Our target is a putative nucleic acid-binding protein with a PIN domain, from Alphaproteobacteria: MIVLDTNVISELLGVKADNGLRKWLVGLDDTPLATTSITIAEIEFGIQRLPAGARRNQLHTAFETYIRTLPVLPLDDVAAYKAGQYRALRESAGRPATLADMMIAGIVSVVGGTLATRNTKDFTGLPLQIIDPWQVQ

We start from this 75-residue minibinder: MEEAMREISRRVEEEARRGEKNPGIATIEITFRQLDLLYELAEERGIPADHPLVVKARSQIYIEHRERVERKRAQ

Folding the sequences together gives this model.
Amino acid sequence: MIVLDTNVISELLGVKADNGLRKWLVGLDDTPLATTSITIAEIEFGIQRLPAGARRNQLHTAFETYIRTLPVLPLDDVAAYKAGQYRALRESAGRPATLADMMIAGIVSVVGGTLATRNTKDFTGLPLQIIDPWQVQ
Amino acid sequence: MEEAMREISRRVEEEARRGEKNPGIATIEITFRQLDLLYELAEERGIPADHPLVVKARSQIYIEHRERVERKRAQ
């Protein structure tokens, strides 16, 4: 299972996503894809901050429609424990990370999945499989 | 405007049917081909990408994508 993070989902909401990302997704074919409830919260926040108008409405409709094509993985108690562990690990390594990113990492760990993110630096040192879809070409 | 969008929608759906006849095609590839065709045809006719009818057509493309994914999983 590949779990798409906020930046990957955001790119897919535009008029035309990056060709490299699209080729990567096509190459995955039947590989199960998911996202997280954390990513939903982040994208909804970004959209709600926009001025009211056609662009905000377009993005919100695209977001809701695309999210319905993906399983949304929850932050359950097991994932929350892992998020705390990973946050402490990052702090001990002198590379503190946001709670939101560590919650995503915890969710990905629970399902035994691979995190697809453009920001791989935010997850270094964690016991996770991480891929940058923009760098696999 | 509505007539132009009906023709665009017809051609976008025809592209989906063509893709569905290819058993090796990835489900998301059908969707990308439909999106590309939608925006190409809208641009040729001077219809902005954020026009309500274009937004509606994009939403329909993703609804059909979900249905294809669900059908494939049920097989």

Let's look at the site. The binder's second helix lays I28, E29 and F32 against a patch around target L25 and V26, while binder D36 forms a salt bridge with target R22. The third helix runs along target Q58, T61, T65, Y66, R68 and T69, and binder K72 pairs with target D29 and D30.

Every structure and binding outcome here comes from prediction, and none from measurement. Each trial makes one or more swaps in the parent sequence, meaning the best binder design so far.

## Trial 1: A49P+S59A+E64A

Predicted affinity for the A49P+S59A+E64A variant drops sharply. In the parent sequence, loop residue A49 only grazes target V15. On the third helix, S59 brushes target T61 and T65, and E64 has no lasting partner. Such light contacts don't explain why the variant has no reliable placement on the target. Proline may constrain the loop, but we can't separate the three swaps.

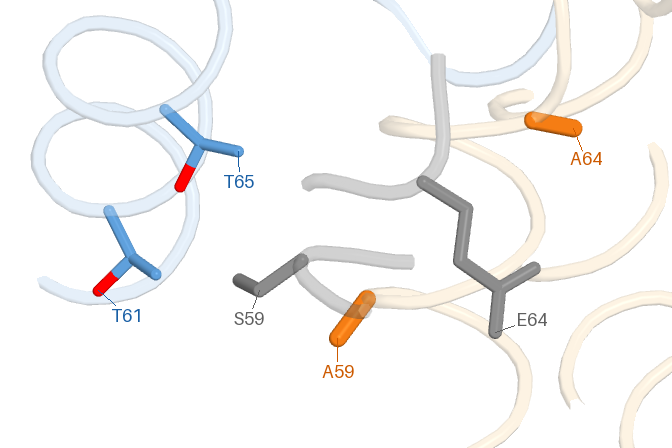
S59A and E64A overlaid on the parent pose near target T61 and T65, with old side chains gray, new ones orange and target residues blue. Each close-up shows one of several predicted models, with close polar atoms joined by dashes; the text goes by what most predictions agree on, which may be fewer bonds.

## Trial 2: F32D+Y62K

The F32D+Y62K variant's engagement with the target likely fades. Binder F32, on the second helix, rests against target R22, L25 and V26, and binder Y62, on the third, against target T65 and Y66. Both rings give way to charged groups, and no convincing complex emerges. The cost of pulling charges out of water is a plausible reason.

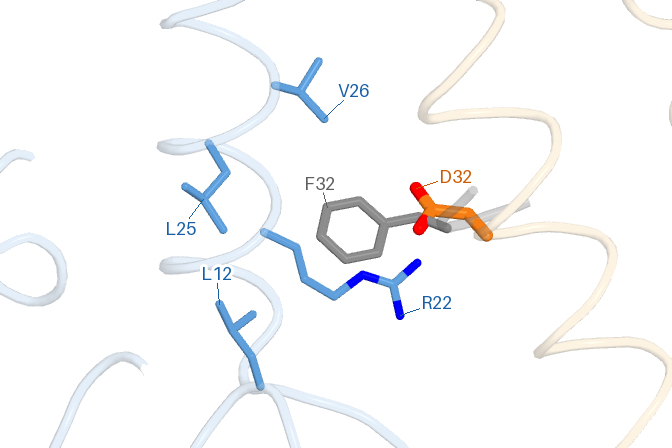
F32D overlaid on the parent pose, with target L12, R22, L25 and V26.

## Trial 3: F32N+Y39V

The sequence containing F32N+Y39V is predicted to bind much more loosely. Both swaps shrink second-helix side chains: a polar amide replaces the ring facing target L25 and V26, and valine replaces the tyrosine that reaches target V15. The variant's position becomes uncertain, perhaps because too much nonpolar surface is gone.

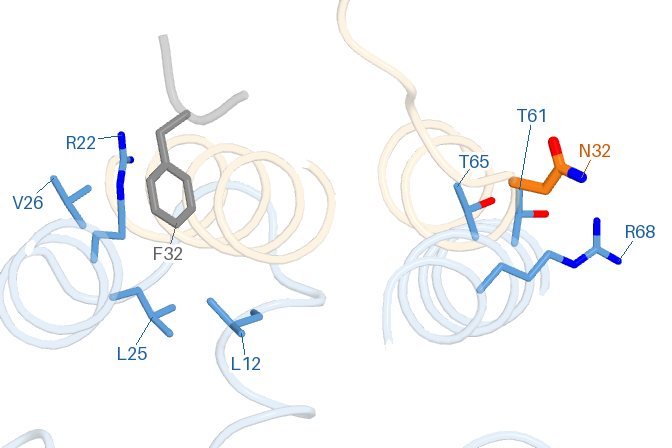
F32N superimposed on the parent pose, with target residues including L12, R22, L25 and V26.

## Trial 4: R66F

Now we evaluate R66F, and the result is a looser predicted binder than the parent sequence. Binder R66, on the third helix, lies against target R68 and T69 and hydrogen bonds to the R68 backbone. Phenylalanine's ring can't donate that bond, and the variant finds no dependable fit. This spot may prefer a flexible, polar side chain.

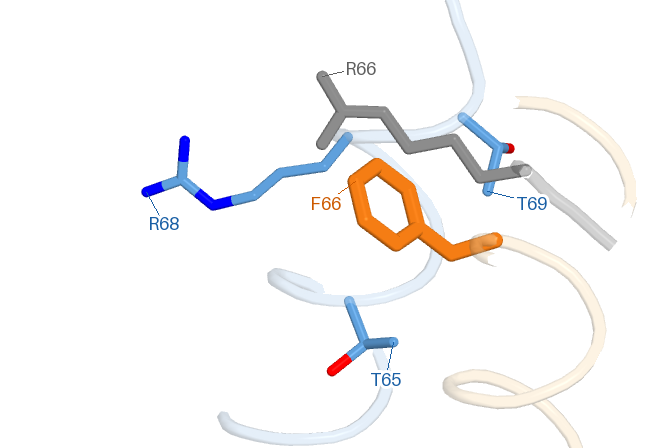
R66F beside target T65, R68 and T69.

## Trial 5: R58M

With R58M, predicted binding improves over the parent sequence. Binder R58 reaches from the third helix to hydrogen bond with the backbone of target L12, L13 and G14. Methionine gives up those bonds and settles against target T61 and A62. Their methyl groups suit a flexible, nonpolar neighbour, which probably also costs less to bury than arginine. We carry R58M forward.

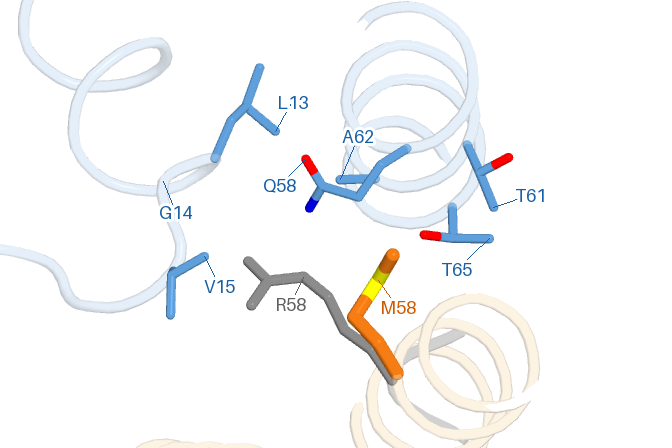
R58M among target residues including L13, G14, T61 and A62.

## Trial 6: A26V+D50K+V55I

What follows from A26V+D50K+V55I? Predicted binding worsens greatly. In the binder's loops, A26 touches target V26 and D29, and D50 touches target A54. On the third helix, V55 meets target Q58 and T61. Two side chains grow and a charge reverses, so crowding or repulsion could be responsible, but we have no trustworthy structure to tell us.

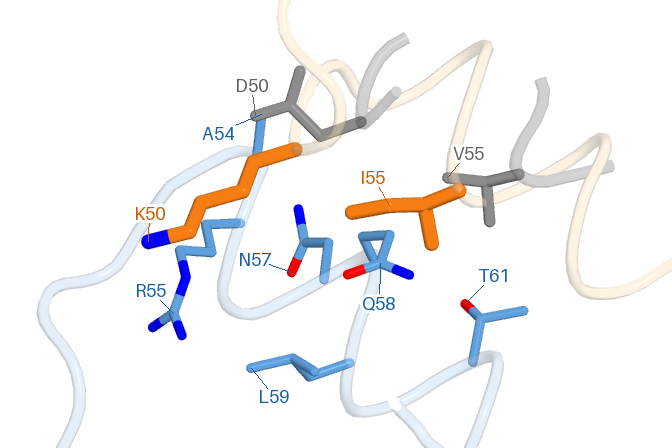
V55I and D50K overlaid on the parent pose, near target A54, R55, Q58 and T61.

## Trial 7: Y39T+M58I+H65Q

Predicted affinity for the Y39T+M58I+H65Q variant goes down. In the parent sequence, Y39 covers target V15, M58 meets target T61 and A62, and H65 leans on target T69. The variant can't be placed with confidence. Threonine and isoleucine branch close to the backbone and may fit these helical positions less well, though losing the histidine ring could also matter.

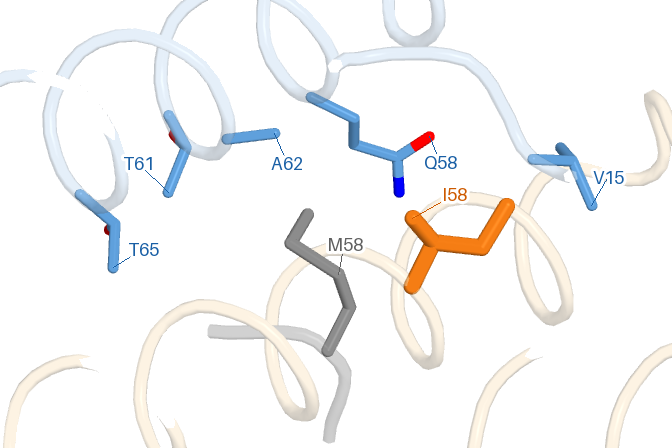
M58I with target V15, Q58, T61, A62 and T65.

## Trial 8: F32L+M58L+Y62F

The F32L+M58L+Y62F variant's hold on the target likely weakens a great deal. These swaps look conservative, yet no clear binding arrangement survives. Binder F32, which in this parent sequence also reaches target L12, loses its flat ring. Binder M58 becomes branched, and Y62 loses its hydroxyl. Keeping side chains hydrophobic is apparently not enough.

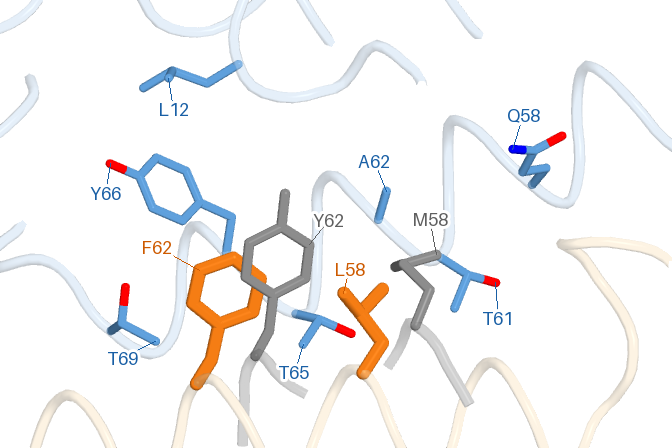
Y62F and M58L facing target residues including T61, A62, T65 and Y66.

## Trial 9: A26S+F32Y+R66G

The sequence containing A26S+F32Y+R66G is expected to bind far more loosely. Binder positions 26 and 32 both contact target V26, and each gains a hydroxyl. Glycine removes the side chain lying along target R68 and T69, and it tends to destabilize helices. Any of these might explain why the variant has no settled position.

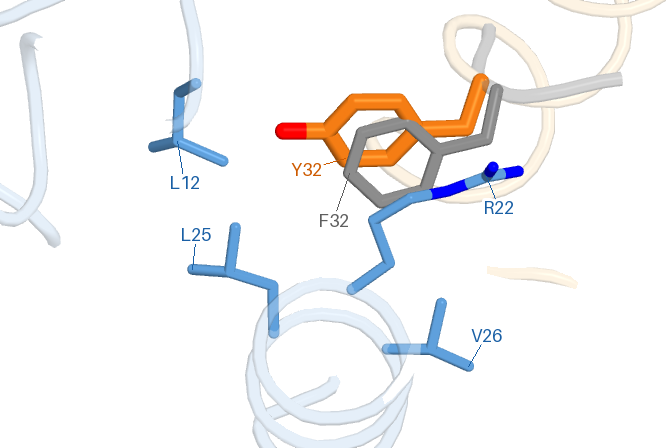
F32Y with target L12, R22, L25 and V26.

## Trial 10: F32Q+S59D+Y62W

We turn to F32Q+S59D+Y62W, and get a much weaker predicted binder than the parent sequence. Glutamine brings polarity to the patch around target L25 and V26, aspartate adds charge near target T61 and T65, and tryptophan needs more room at target T65 and Y66. The modelled complex is too uncertain to assign blame.

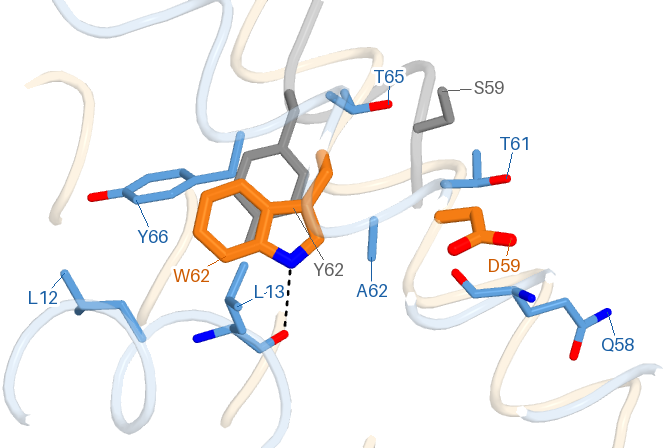
Y62W and S59D near target residues including T61, A62, T65 and Y66.

## Trial 11: Y62H

With Y62H, predicted binding deteriorates steeply against the parent sequence. The binder's tyrosine sits against target T65 and Y66, whereas the histidine variant has no reliable placement. This single swap accounts for the loss. In this particular sequence, the smaller, more polar ring may not make up for tyrosine's packing.

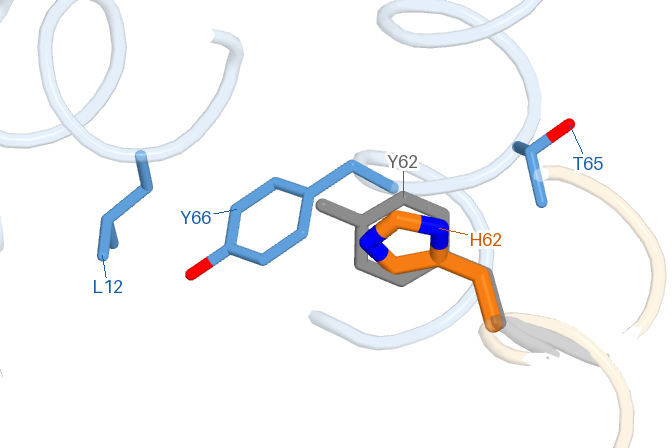
Y62H beside target L12, T65 and Y66.

## Trial 12: A26M+V55H

The consequence of A26M+V55H is that predicted binding gets far worse. Binder A26 lies against target V26 and D29, and binder V55 against target Q58 and T61. Both replacements are larger, and no credible fit appears. As in trial 6, these positions grow together, so at least one may be short of room.

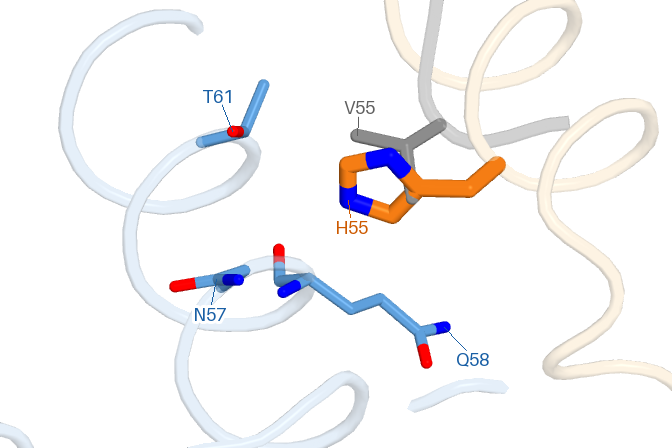
V55H with target N57, Q58 and T61.

## Trial 13: F32I+V55A

Predicted affinity for the F32I+V55A variant falls a long way. Isoleucine lacks the broad face that binder F32 presents to target L12, R22, L25 and V26, and alanine has less reach toward target Q58 and T61. The new contacts can't be established, but thinner packing on either helix is a reasonable guess.

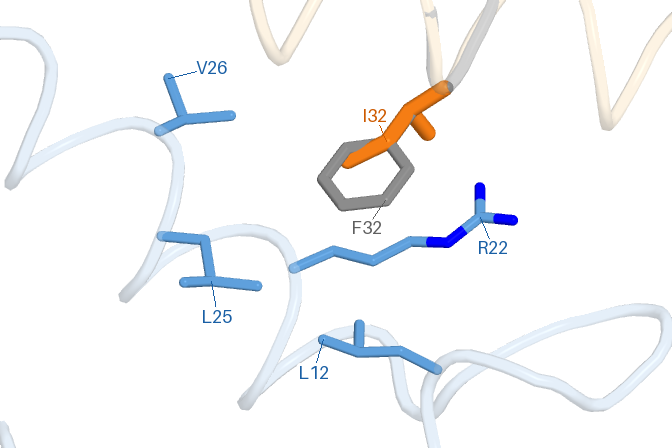
F32I laid over the parent pose, with target L12, R22, L25 and V26.

## Trial 14: V55T+S59A

The V55T+S59A variant's engagement with the target likely intensifies. Binder T55 keeps valine's contact with target T61 but drops the one with Q58. Binder A59 grazes target T61 and T65, just as serine does, so the contacts don't explain the gain. Threonine offers valine's shape with more polarity, which may suit these polar surroundings, and alanine favors helices. Both swaps join R58M in the parent sequence.

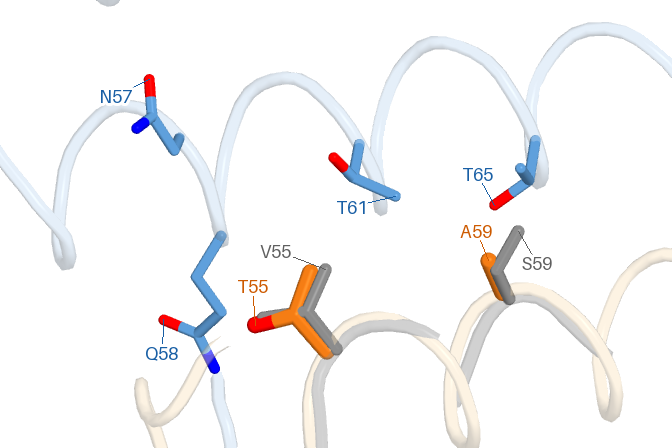
V55T and S59A alongside target N57, Q58, T61 and T65.

## Trial 15: G19A+Y62H+V69L

The sequence containing G19A+Y62H+V69L is predicted to bind more tightly. Binder H62 keeps the tyrosine's contacts with target A62, T65 and Y66, and adds a hydrogen bond to T65. Binder L69 now just reaches target T69, while binder A19 makes no lasting contact and may steady the first helix. Meanwhile, binder A49 loses its contact with target V15, and binder R66 its hydrogen bond to the backbone of target R68.

Remember that Y62H alone causes a large predicted loss in trial 11. Here it has T55, A59, A19 and L69 for company, so its effect may depend on context, or its companion swaps may outweigh it. We keep all three swaps.

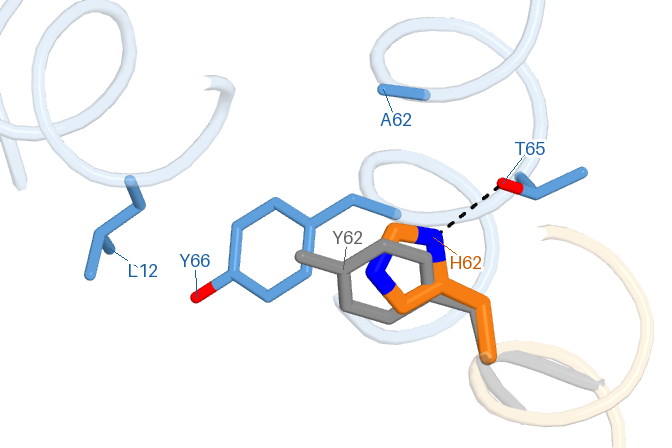
Y62H with target L12, A62, T65 and Y66.

## Trial 16: I28V+H62F

Next we evaluate I28V+H62F, which gives a looser predicted binder than the parent sequence. On the second helix, V28 still touches target L25 and V26, with one carbon fewer than isoleucine. Binder F62 still meets target A62, T65 and Y66, but the hydrogen bond to T65 is gone. Either change could account for the decline.

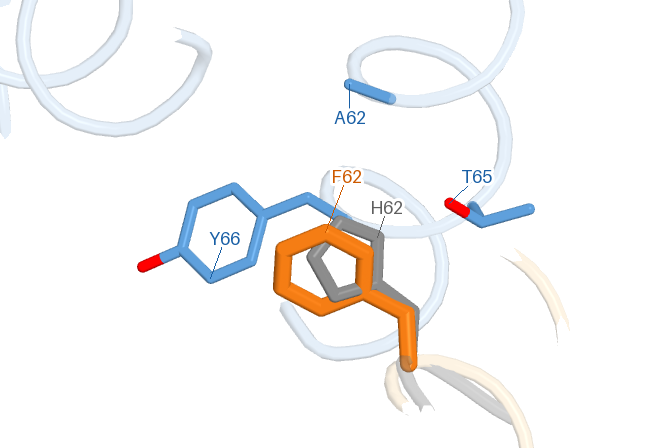
H62F against target A62, T65 and Y66.

## Trial 17: T55V+H62Y

With T55V+H62Y, modelled binding deteriorates relative to the parent sequence. Both swaps restore starting residues. Binder V55 regains target Q58 alongside T61, while binder Y62 keeps target T65 and Y66 but loses the A62 contact and the T65 hydrogen bond. A backbone hydrogen bond from binder A49 to target Q58 also disappears. The lost bonds may matter, though neither swap is isolated, and the parent sequence stays.

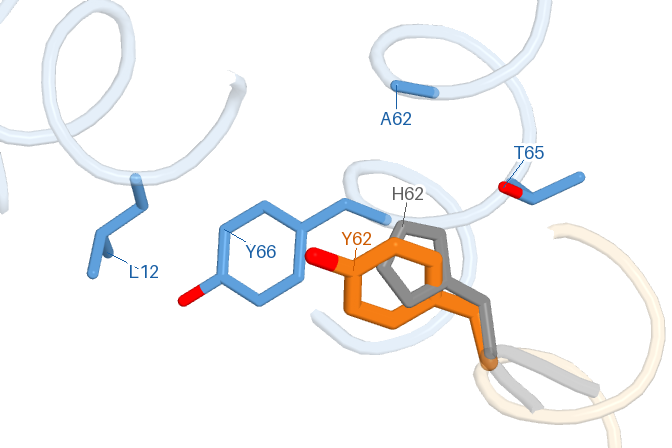
H62Y near target L12, A62, T65 and Y66.

## What this target wants

The best design comes from trial 15 and carries G19A+V55T+R58M+S59A+Y62H+V69L. It is predicted to bind far better than the starting design, and here is its sequence: MEEAMREISRRVEEEARRAEKNPGIATIEITFRQLDLLYELAEERGIPADHPLVTKAMAQIHIEHRERLERKRAQ

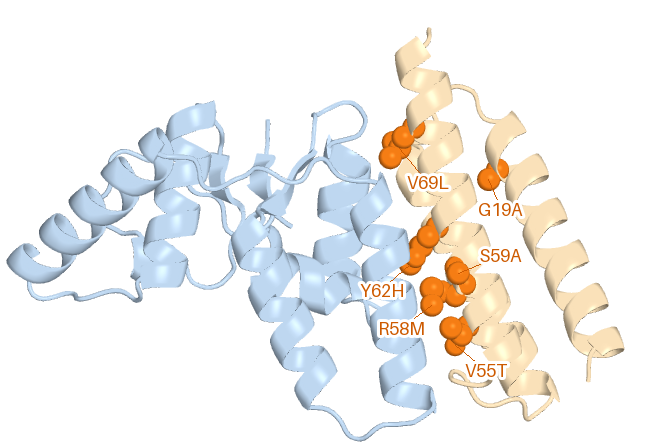
The whole final complex, with the target pale blue, the binder pale orange and side chains that differ from the start as orange spheres.

So what do the predictions favor? On the binder's second helix, they favor nonpolar I28 and F32 over the patch formed by target L12, L25 and V26, with binder Y39 covering target V15. Every variant replacing F32 fares worse, although each also carries other swaps. Salt bridges from binder D36 to target R22, and from binder K72 to target D29 and D30, persist but go untested.

On the third helix, the clearest predicted gain is flexible, nonpolar methionine at 58, facing target T61 and A62. The predictions also favor compact T55 and A59 as a pair, and arginine over phenylalanine at 66, beside target R68 and T69. At binder position 62, the best design has a histidine that both packs against target T65 and hydrogen bonds to it, but that choice can't be assumed to transfer to other sequences.

Finally, the predictions argue against putting charged or polar groups at binder position 32, enlarging positions 26 and 55 together, and treating hydrophobic side chains as interchangeable.